Interviewer: The surface this binder covers is a stretch of strands and loops, with a helix at one side, on the bacterial molybdopterin synthase sulfur carrier subunit.

The target's sequence is: MASKTVSVRYFAALREQRGLSEESRQTVAETPAELYEELKAEFGFSLRRDQLRVATNSSYVEMNSPLKEGDVLTFIPPVAGG

The starting minibinder, 71 residues long, is: SDYEKSKEMEKVVARVVKKYLKKYKGDKQKEKDILYLGDLLLNHFKANISKITLDDGEKELDQILDNILSQ

The predicted pose of the binder on its target:
């Protein structure tokens, strides 16, 4: 699997736990789901993948969608109380 | 029409975004977050315009901004 470079933007608890608002990262992950599990394992994120929505390039996508070179990903928690 | 409803949704999103920009005036990071999330949610609403009401879009954007920015 070829490595690719992506950008990740963090909000809320993820930003707090990572210590960054955004970063560039090389990864062999093929989907946002795989990338999230890499980040969760590396940085100890408390949120489960099923608690999040993910967007690439300002559009929501499925967690199992193809991750592409140059994608900008955002992981967004759902609203509470719903 | 979906075109007219999308134009009304733009106005709704703009109103919510302006509310939060006023509330957090001077906090540059939160101002950037508001603009980014407003754009993201507007794109989502327009892509699904036939499936949502203006009121539902307003509530969703308001809830997301309130949840993310209240820290």
């Amino acid at each position: 699997m070829a490595s690719k470079t992506v950008s990740v933007r963090y909000f809320a608890a993820l930003r707090e736990q990572r210590g960054l608002s955004e970063e560039s990262r090389q990864t062999v992950a093929e989907t946002p789901a795989e990338l999230y599990e890499e980040l969760k394992a590396e940085f100890g994120f408390s949120l489960r993948r099923d608690q999040l929505r993910v967007a690439t390039n300002s559009s929501y996508v499925e967690m199992n969608s193809p991750l592409k070179e140059g994608d900008v990903l955002t992981f967004i928690p759902p609203v509470a109380g719903g | 029409s979906d075109y007219e409803k999308s134009k009304e949704m733009e106005k709704v999103v703009a109103r919510v975004v302006k509310k939060y920009l006023k509330k957090y005036k001077g906090d540059k990071q939160k101002e950037k977050d508001i603009l980014y999330l407003g754009d993201l949610l507007l794109n989502h609403f327009k892509a699904n315009i036939s499936k949502i009401t203006l009121d539902d879009g307003e509530k969703e954007l308001d809830q997301i901004l309130d949840n993310i920015l209240s820290q």

How do they meet?

Designer: The binder's second helix runs from the target's Arg15 and Phe11 across to its Ser58 and Tyr60, while the third helix reaches the target loop carrying Val79. All structures and binding outcomes here are computed, not measured. Each mutant is made from, and compared with, the best design so far, which is the baseline.

Interviewer: Is Gln63→Thr a gain-of-affinity substitution?

Designer: No, predicted affinity is about the same. Gln63, on the binder's third helix, rests against the target's Val79, whereas the shorter threonine makes no lasting contact. That suggests the original contact contributes little. The starting design remains the baseline.

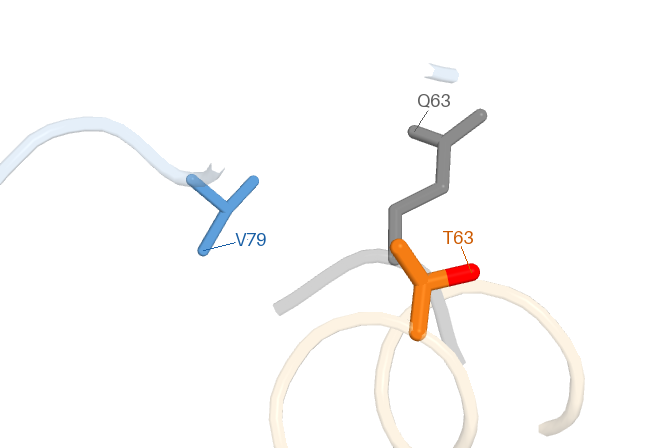
Gln63→Thr beside target Val79, with the old side chain in gray, the new one in orange and the target's residues in blue. Here and below, any dashes link polar atoms that lie close in one sampled model; the text counts only contacts that most of the models share.

Interviewer: What's the verdict on Leu40→Ser?

Designer: Unfavourable, with far weaker predicted binding. Leu40, on the binder's second helix, nestles against the target's Ala55, Ser58, Ser59 and Tyr60. With serine, the binder cannot be placed reliably on the target. A small polar side chain probably leaves that patch unfilled.

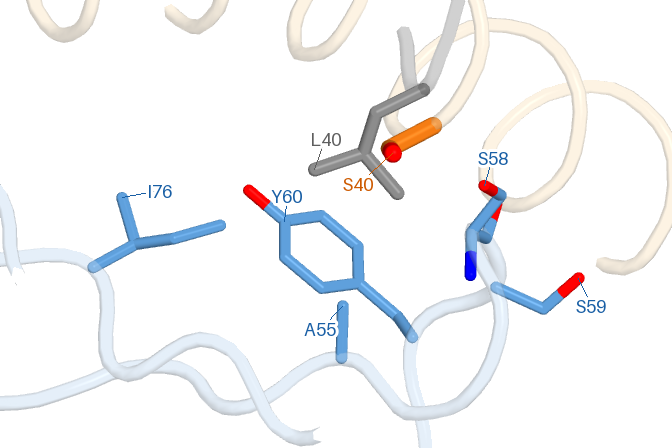
Leu40→Ser among target Ala55, Ser58, Ser59, Tyr60 and Ile76.

Interviewer: Compared with the baseline, does Asp33→Leu improve binding?

Designer: No, modelled binding declines sharply. Asp33, also on the second helix, lies against the target's Phe11 and forms a salt bridge with its Arg15. Leucine cannot pair with that positive charge, which may be why no dependable bound arrangement emerges.

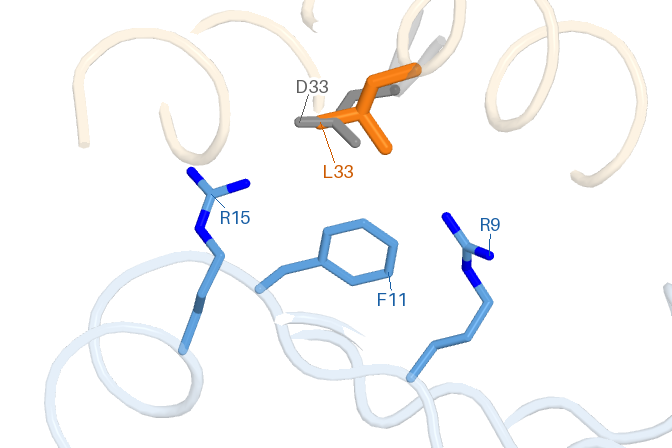
Asp33→Leu with target Arg9, Phe11 and Arg15.

Interviewer: Does Asp39→Ser raise affinity?

Designer: No, computed affinity is essentially unchanged. The binder's Asp39 only grazes the target's Ser58, and serine holds no steady contact. This second-helix position seems peripheral, and the mutation is not kept.

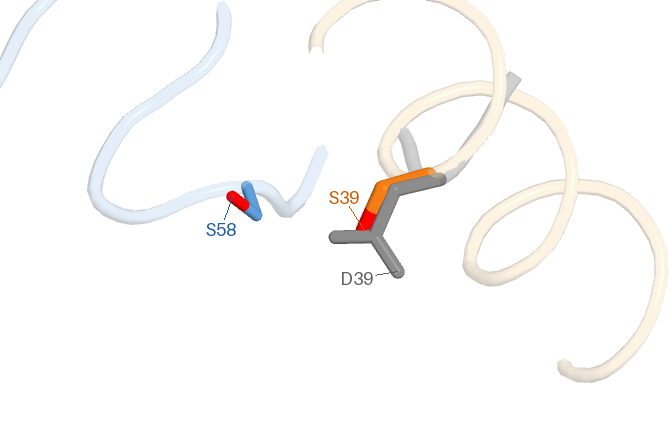
Asp39→Ser near target Ser58.

Interviewer: What's the verdict on Tyr36→Ile?

Designer: Favourable: predicted binding improves. The binder's Tyr36 lies across the target's Arg9, Phe11 and Thr74, with a hydrogen bond to Thr74. Isoleucine retains only the Arg9 contact, but the binder's Leu40, one helical turn along, now reaches the target's Ile76. A more compact hydrophobic side chain may let the helix seat better. This mutant becomes the baseline.

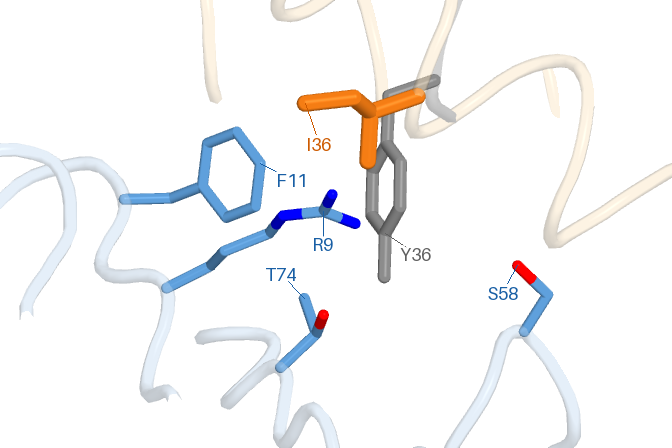
Tyr36→Ile with target Arg9, Phe11, Ser58 and Thr74.

Interviewer: Against that baseline, does the His44→Phe version bind better?

Designer: No, it is predicted to bind far worse. Both rings sit against the target's Tyr60, but with phenylalanine the binder's neighbouring Leu40 loses the target's Ser59, Tyr60 and Ile76 while picking up Thr74. The larger, nonpolar ring seems to keep its own contact at the expense of packing a turn away.

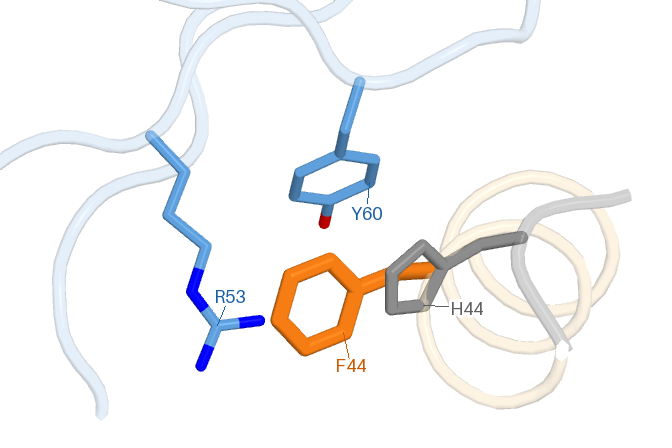
His44→Phe beside target Arg53 and Tyr60.

Interviewer: Is Leu40→Tyr a gain-of-affinity substitution?

Designer: No, it greatly reduces expected affinity. Leucine fits among the target's Ala55, Ser58, Ser59, Tyr60 and Ile76, while the tyrosine mutant has no convincing docked position. The long, rigid side chain is probably too much for this space.

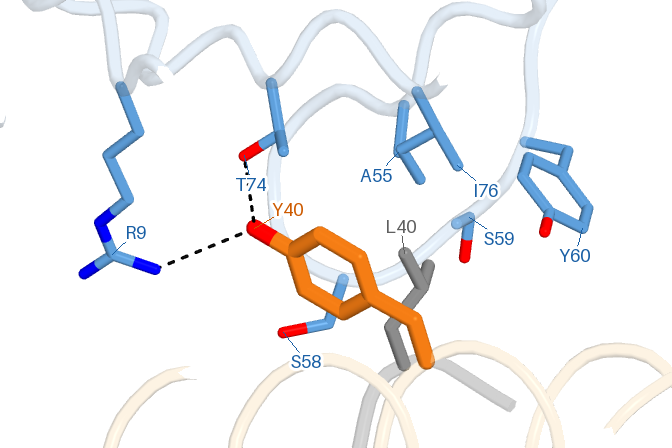
Leu40→Tyr among target residues including Ala55, Tyr60, Thr74 and Ile76.

Interviewer: What's the verdict on Asp33→Tyr?

Designer: Unfavourable, with much weaker computed binding. An aromatic ring could in principle stack on the target's Phe11, but it lacks the negative charge that aspartate offers the target's Arg15, and the binder's placement becomes uncertain.

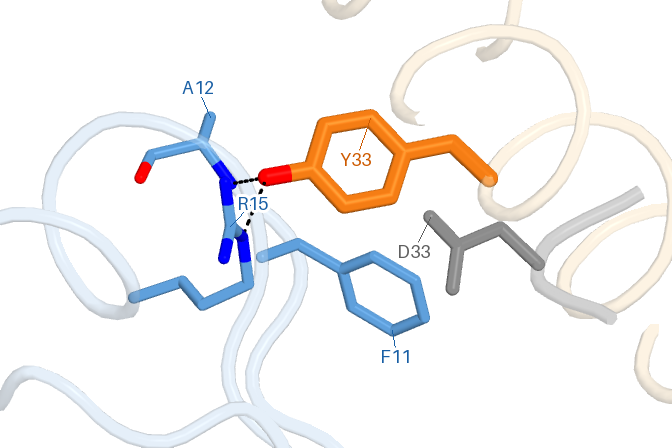
Asp33→Tyr with target Phe11, Ala12 and Arg15.

Interviewer: Does Asp33→Gln improve on the baseline?

Designer: No, predicted binding falls steeply, again without a well-defined complex. Glutamine can form hydrogen bonds, but it is neutral and longer than aspartate. With aliphatic, aromatic and polar replacements all faring badly, the likeliest shared cause is losing the salt bridge to the target's Arg15.

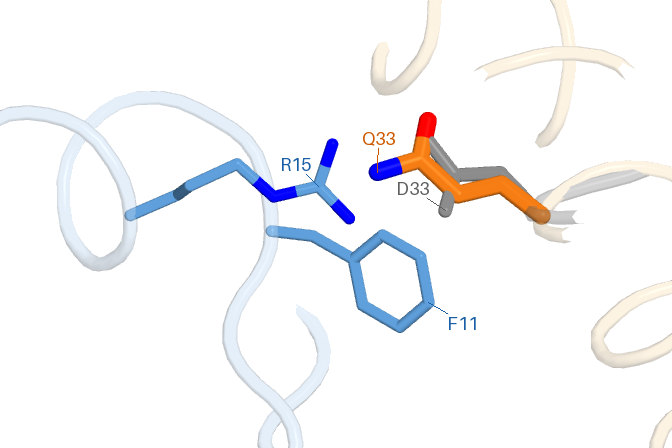
Asp33→Gln overlaid on the baseline's pose, with target Phe11 and Arg15.

Interviewer: Does Ile36→Asn bring a gain in affinity?

Designer: No, modelled affinity drops heavily. The binder's Ile36 leans on the target's Arg9, and with asparagine no trustworthy binding mode appears. Arginine has a hydrocarbon stem beneath its charged tip, which plausibly suits a nonpolar neighbour better than a short amide.

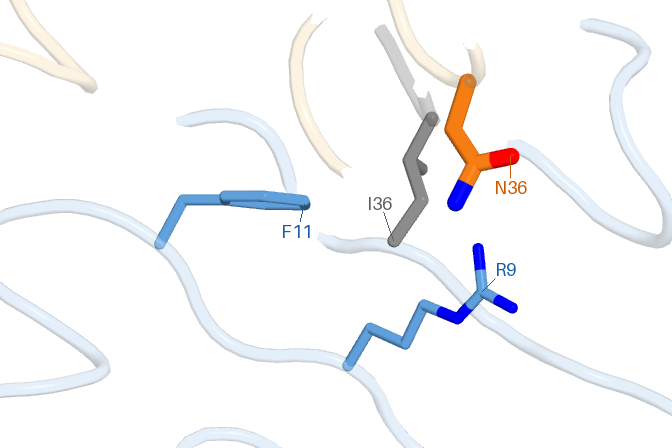
Ile36→Asn beside target Arg9 and Phe11.

Interviewer: What's the verdict on Leu40→Trp?

Designer: Unfavourable: predicted binding is far weaker. Leucine's fit between the target's strands and its Ser58 to Tyr60 loop gives way to an ill-defined complex. Tryptophan, like tyrosine, probably overfills the site. Together with serine, they point to a need for a medium-sized hydrophobic residue.

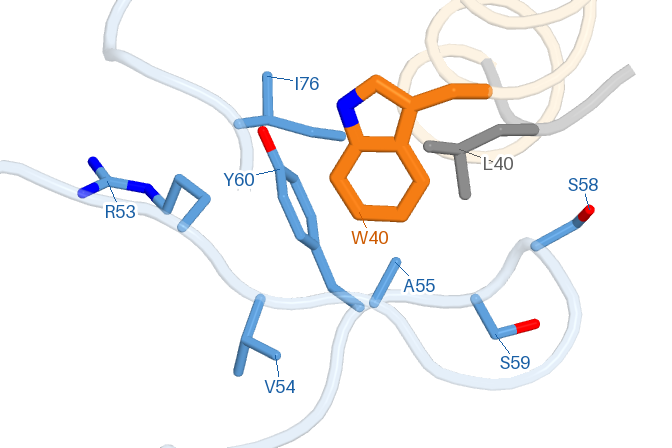
Leu40→Trp among target residues including Arg53, Ala55, Tyr60 and Ile76.

Interviewer: Compared with the baseline, does Glu60→Leu bind more strongly?

Designer: No, computed binding declines. Glu60, on the binder's third helix, forms a salt bridge with the target's Arg53, and leucine finds no stable partner. This charge pair appears useful, though replacing it costs less than replacing the binder's Asp33.

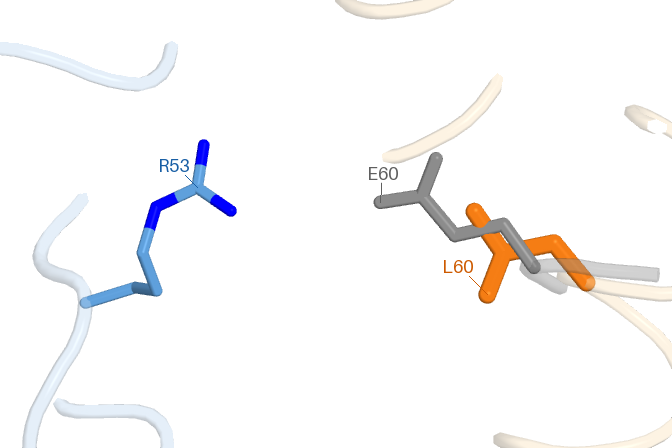
Glu60→Leu near target Arg53.

Interviewer: Is Glu60→Trp a gain-of-affinity substitution?

Designer: No, it reduces predicted affinity. The bridge to the target's Arg53 goes again, and tryptophan merely brushes its Val79. The binder's Leu41 gains a contact with the target's Tyr60, but that apparently does not make up for the missing charge pair. Glutamate stays.

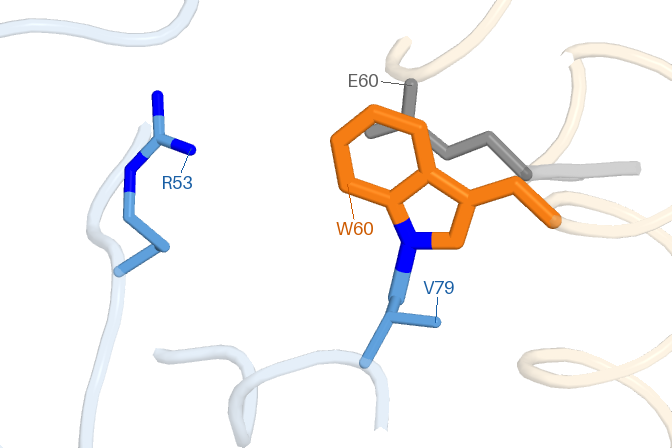
Glu60→Trp with target Arg53 and Val79.

Interviewer: What's the verdict on Ile64→Leu?

Designer: Favourable: modelled binding improves. Ile64, on the third helix, presses on the target's Val79, whereas leucine only skims its Ile76. Meanwhile, the binder's Leu41 comes against the target's Tyr60. Leucine's own contacts do not explain the gain, though it generally suits helices better and might alter how these two settle together. The mutation joins Ile36 in the baseline.

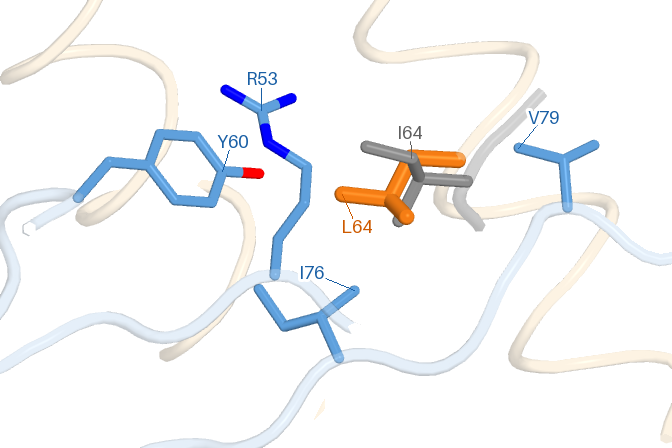
Ile64→Leu with target Arg53, Tyr60, Ile76 and Val79.

Interviewer: Does the Ile36→Gln version bind better than this baseline?

Designer: No, expected binding declines greatly. Glutamine lies against the target's Arg9 just as isoleucine does, so the contacts alone do not account for it. Since asparagine also fares badly, a reasonable inference is that polar amides are costly here, giving up water without enough in return.

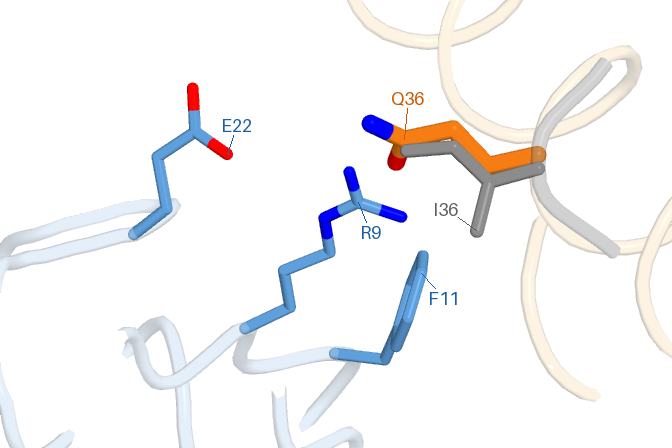
Ile36→Gln with target Arg9, Phe11 and Glu22.

Interviewer: Does Leu40→Ile increase affinity?

Designer: Yes, predicted affinity improves. Isoleucine keeps the target's Ala55, Ser58 and Tyr60, gives up Ser59, and adds Thr74 and Ile76 on a target strand. The binder's Leu37 also reaches Ile76, while its Asn67 loses touch with the target's Ala80. Isoleucine is the same size as leucine but branches nearer the backbone, a shape that seems to match the strand surface better. It is carried forward.

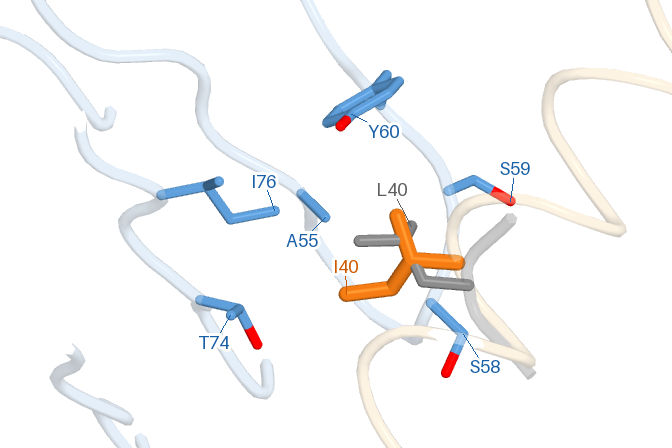
Leu40→Ile among target Ala55, Ser58, Ser59, Tyr60, Thr74 and Ile76.

Interviewer: What's the verdict on Asn67→Gly?

Designer: Favourable: computed binding improves. Asn67, on the binder's third helix, forms a hydrogen bond to the backbone of the target's Pro78 and rests on its Val79. Glycine loses that bond and scarcely meets Val79, but the binder's Ile68 now settles against that valine. Although glycine usually destabilises helices, removing the side chain may make room for better hydrophobic packing. This mutation is kept too.

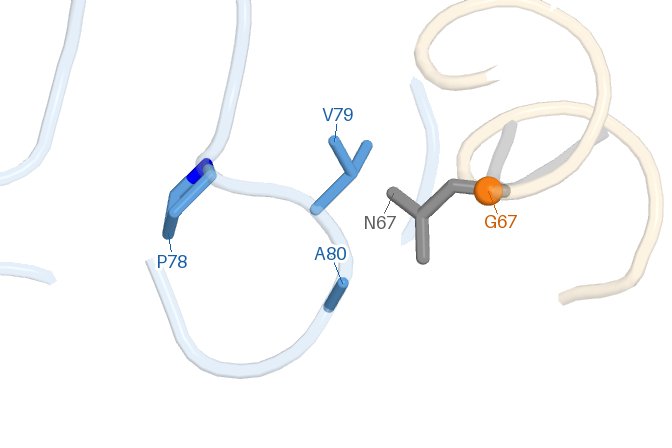
Asn67→Gly beside target Pro78, Val79 and Ala80.

Interviewer: Which design is best overall?

Designer: The one carrying Tyr36→Ile/Leu40→Ile/Ile64→Leu/Asn67→Gly. It is predicted to bind far better than the start, and its interface is modelled with confidence.

Its sequence is: SDYEKSKEMEKVVARVVKKYLKKYKGDKQKEKDILILGDILLNHFKANISKITLDDGEKELDQLLDGILSQ

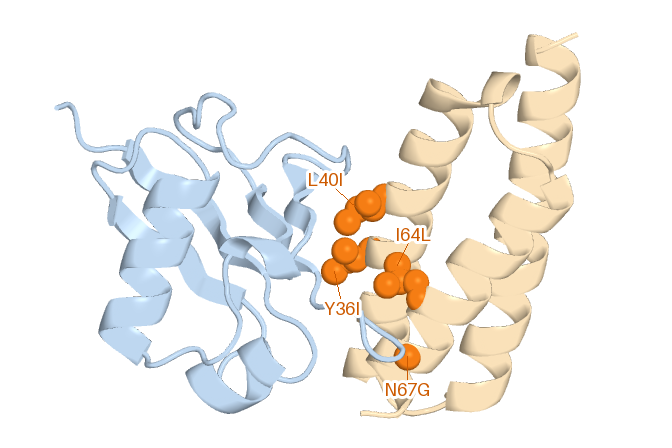
The whole final complex, with the target in pale blue, the binder in pale orange and the side chains that differ from the start as orange spheres.

Interviewer: What does this target want from a binder?

Designer: The predictions favour a closely fitted aliphatic centre flanked by charge pairs. On the binder's second helix, Ile36 covers the target's Arg9 and Phe11, Leu37 spans its Phe11 and Ile76, and Ile40 sits among its Ala55, Ser58, Tyr60, Thr74 and Ile76. From the third helix, Ile68 meets the target's Phe11, Pro77 and Val79, with leucine preferred at binder position 64 and glycine at 67, perhaps for indirect reasons.

Around that centre, they favour acidic binder residues facing target arginines: above all Asp33 opposite Arg15, then Glu60 opposite Arg53. The binder's His44 is worth keeping against the target's Tyr60. Its Lys32 also pairs with the target's Glu22, and its Asn43 bonds to the backbone of the target's Ser58, though no mutant tests either. Binder positions 39 and 63 tolerate the smaller polar residues tried.

The changes predicted to weaken binding, and so to avoid, are removing the acid at 33 or 60, polar amides at 36, serine or bulky aromatics at 40, and phenylalanine at 44.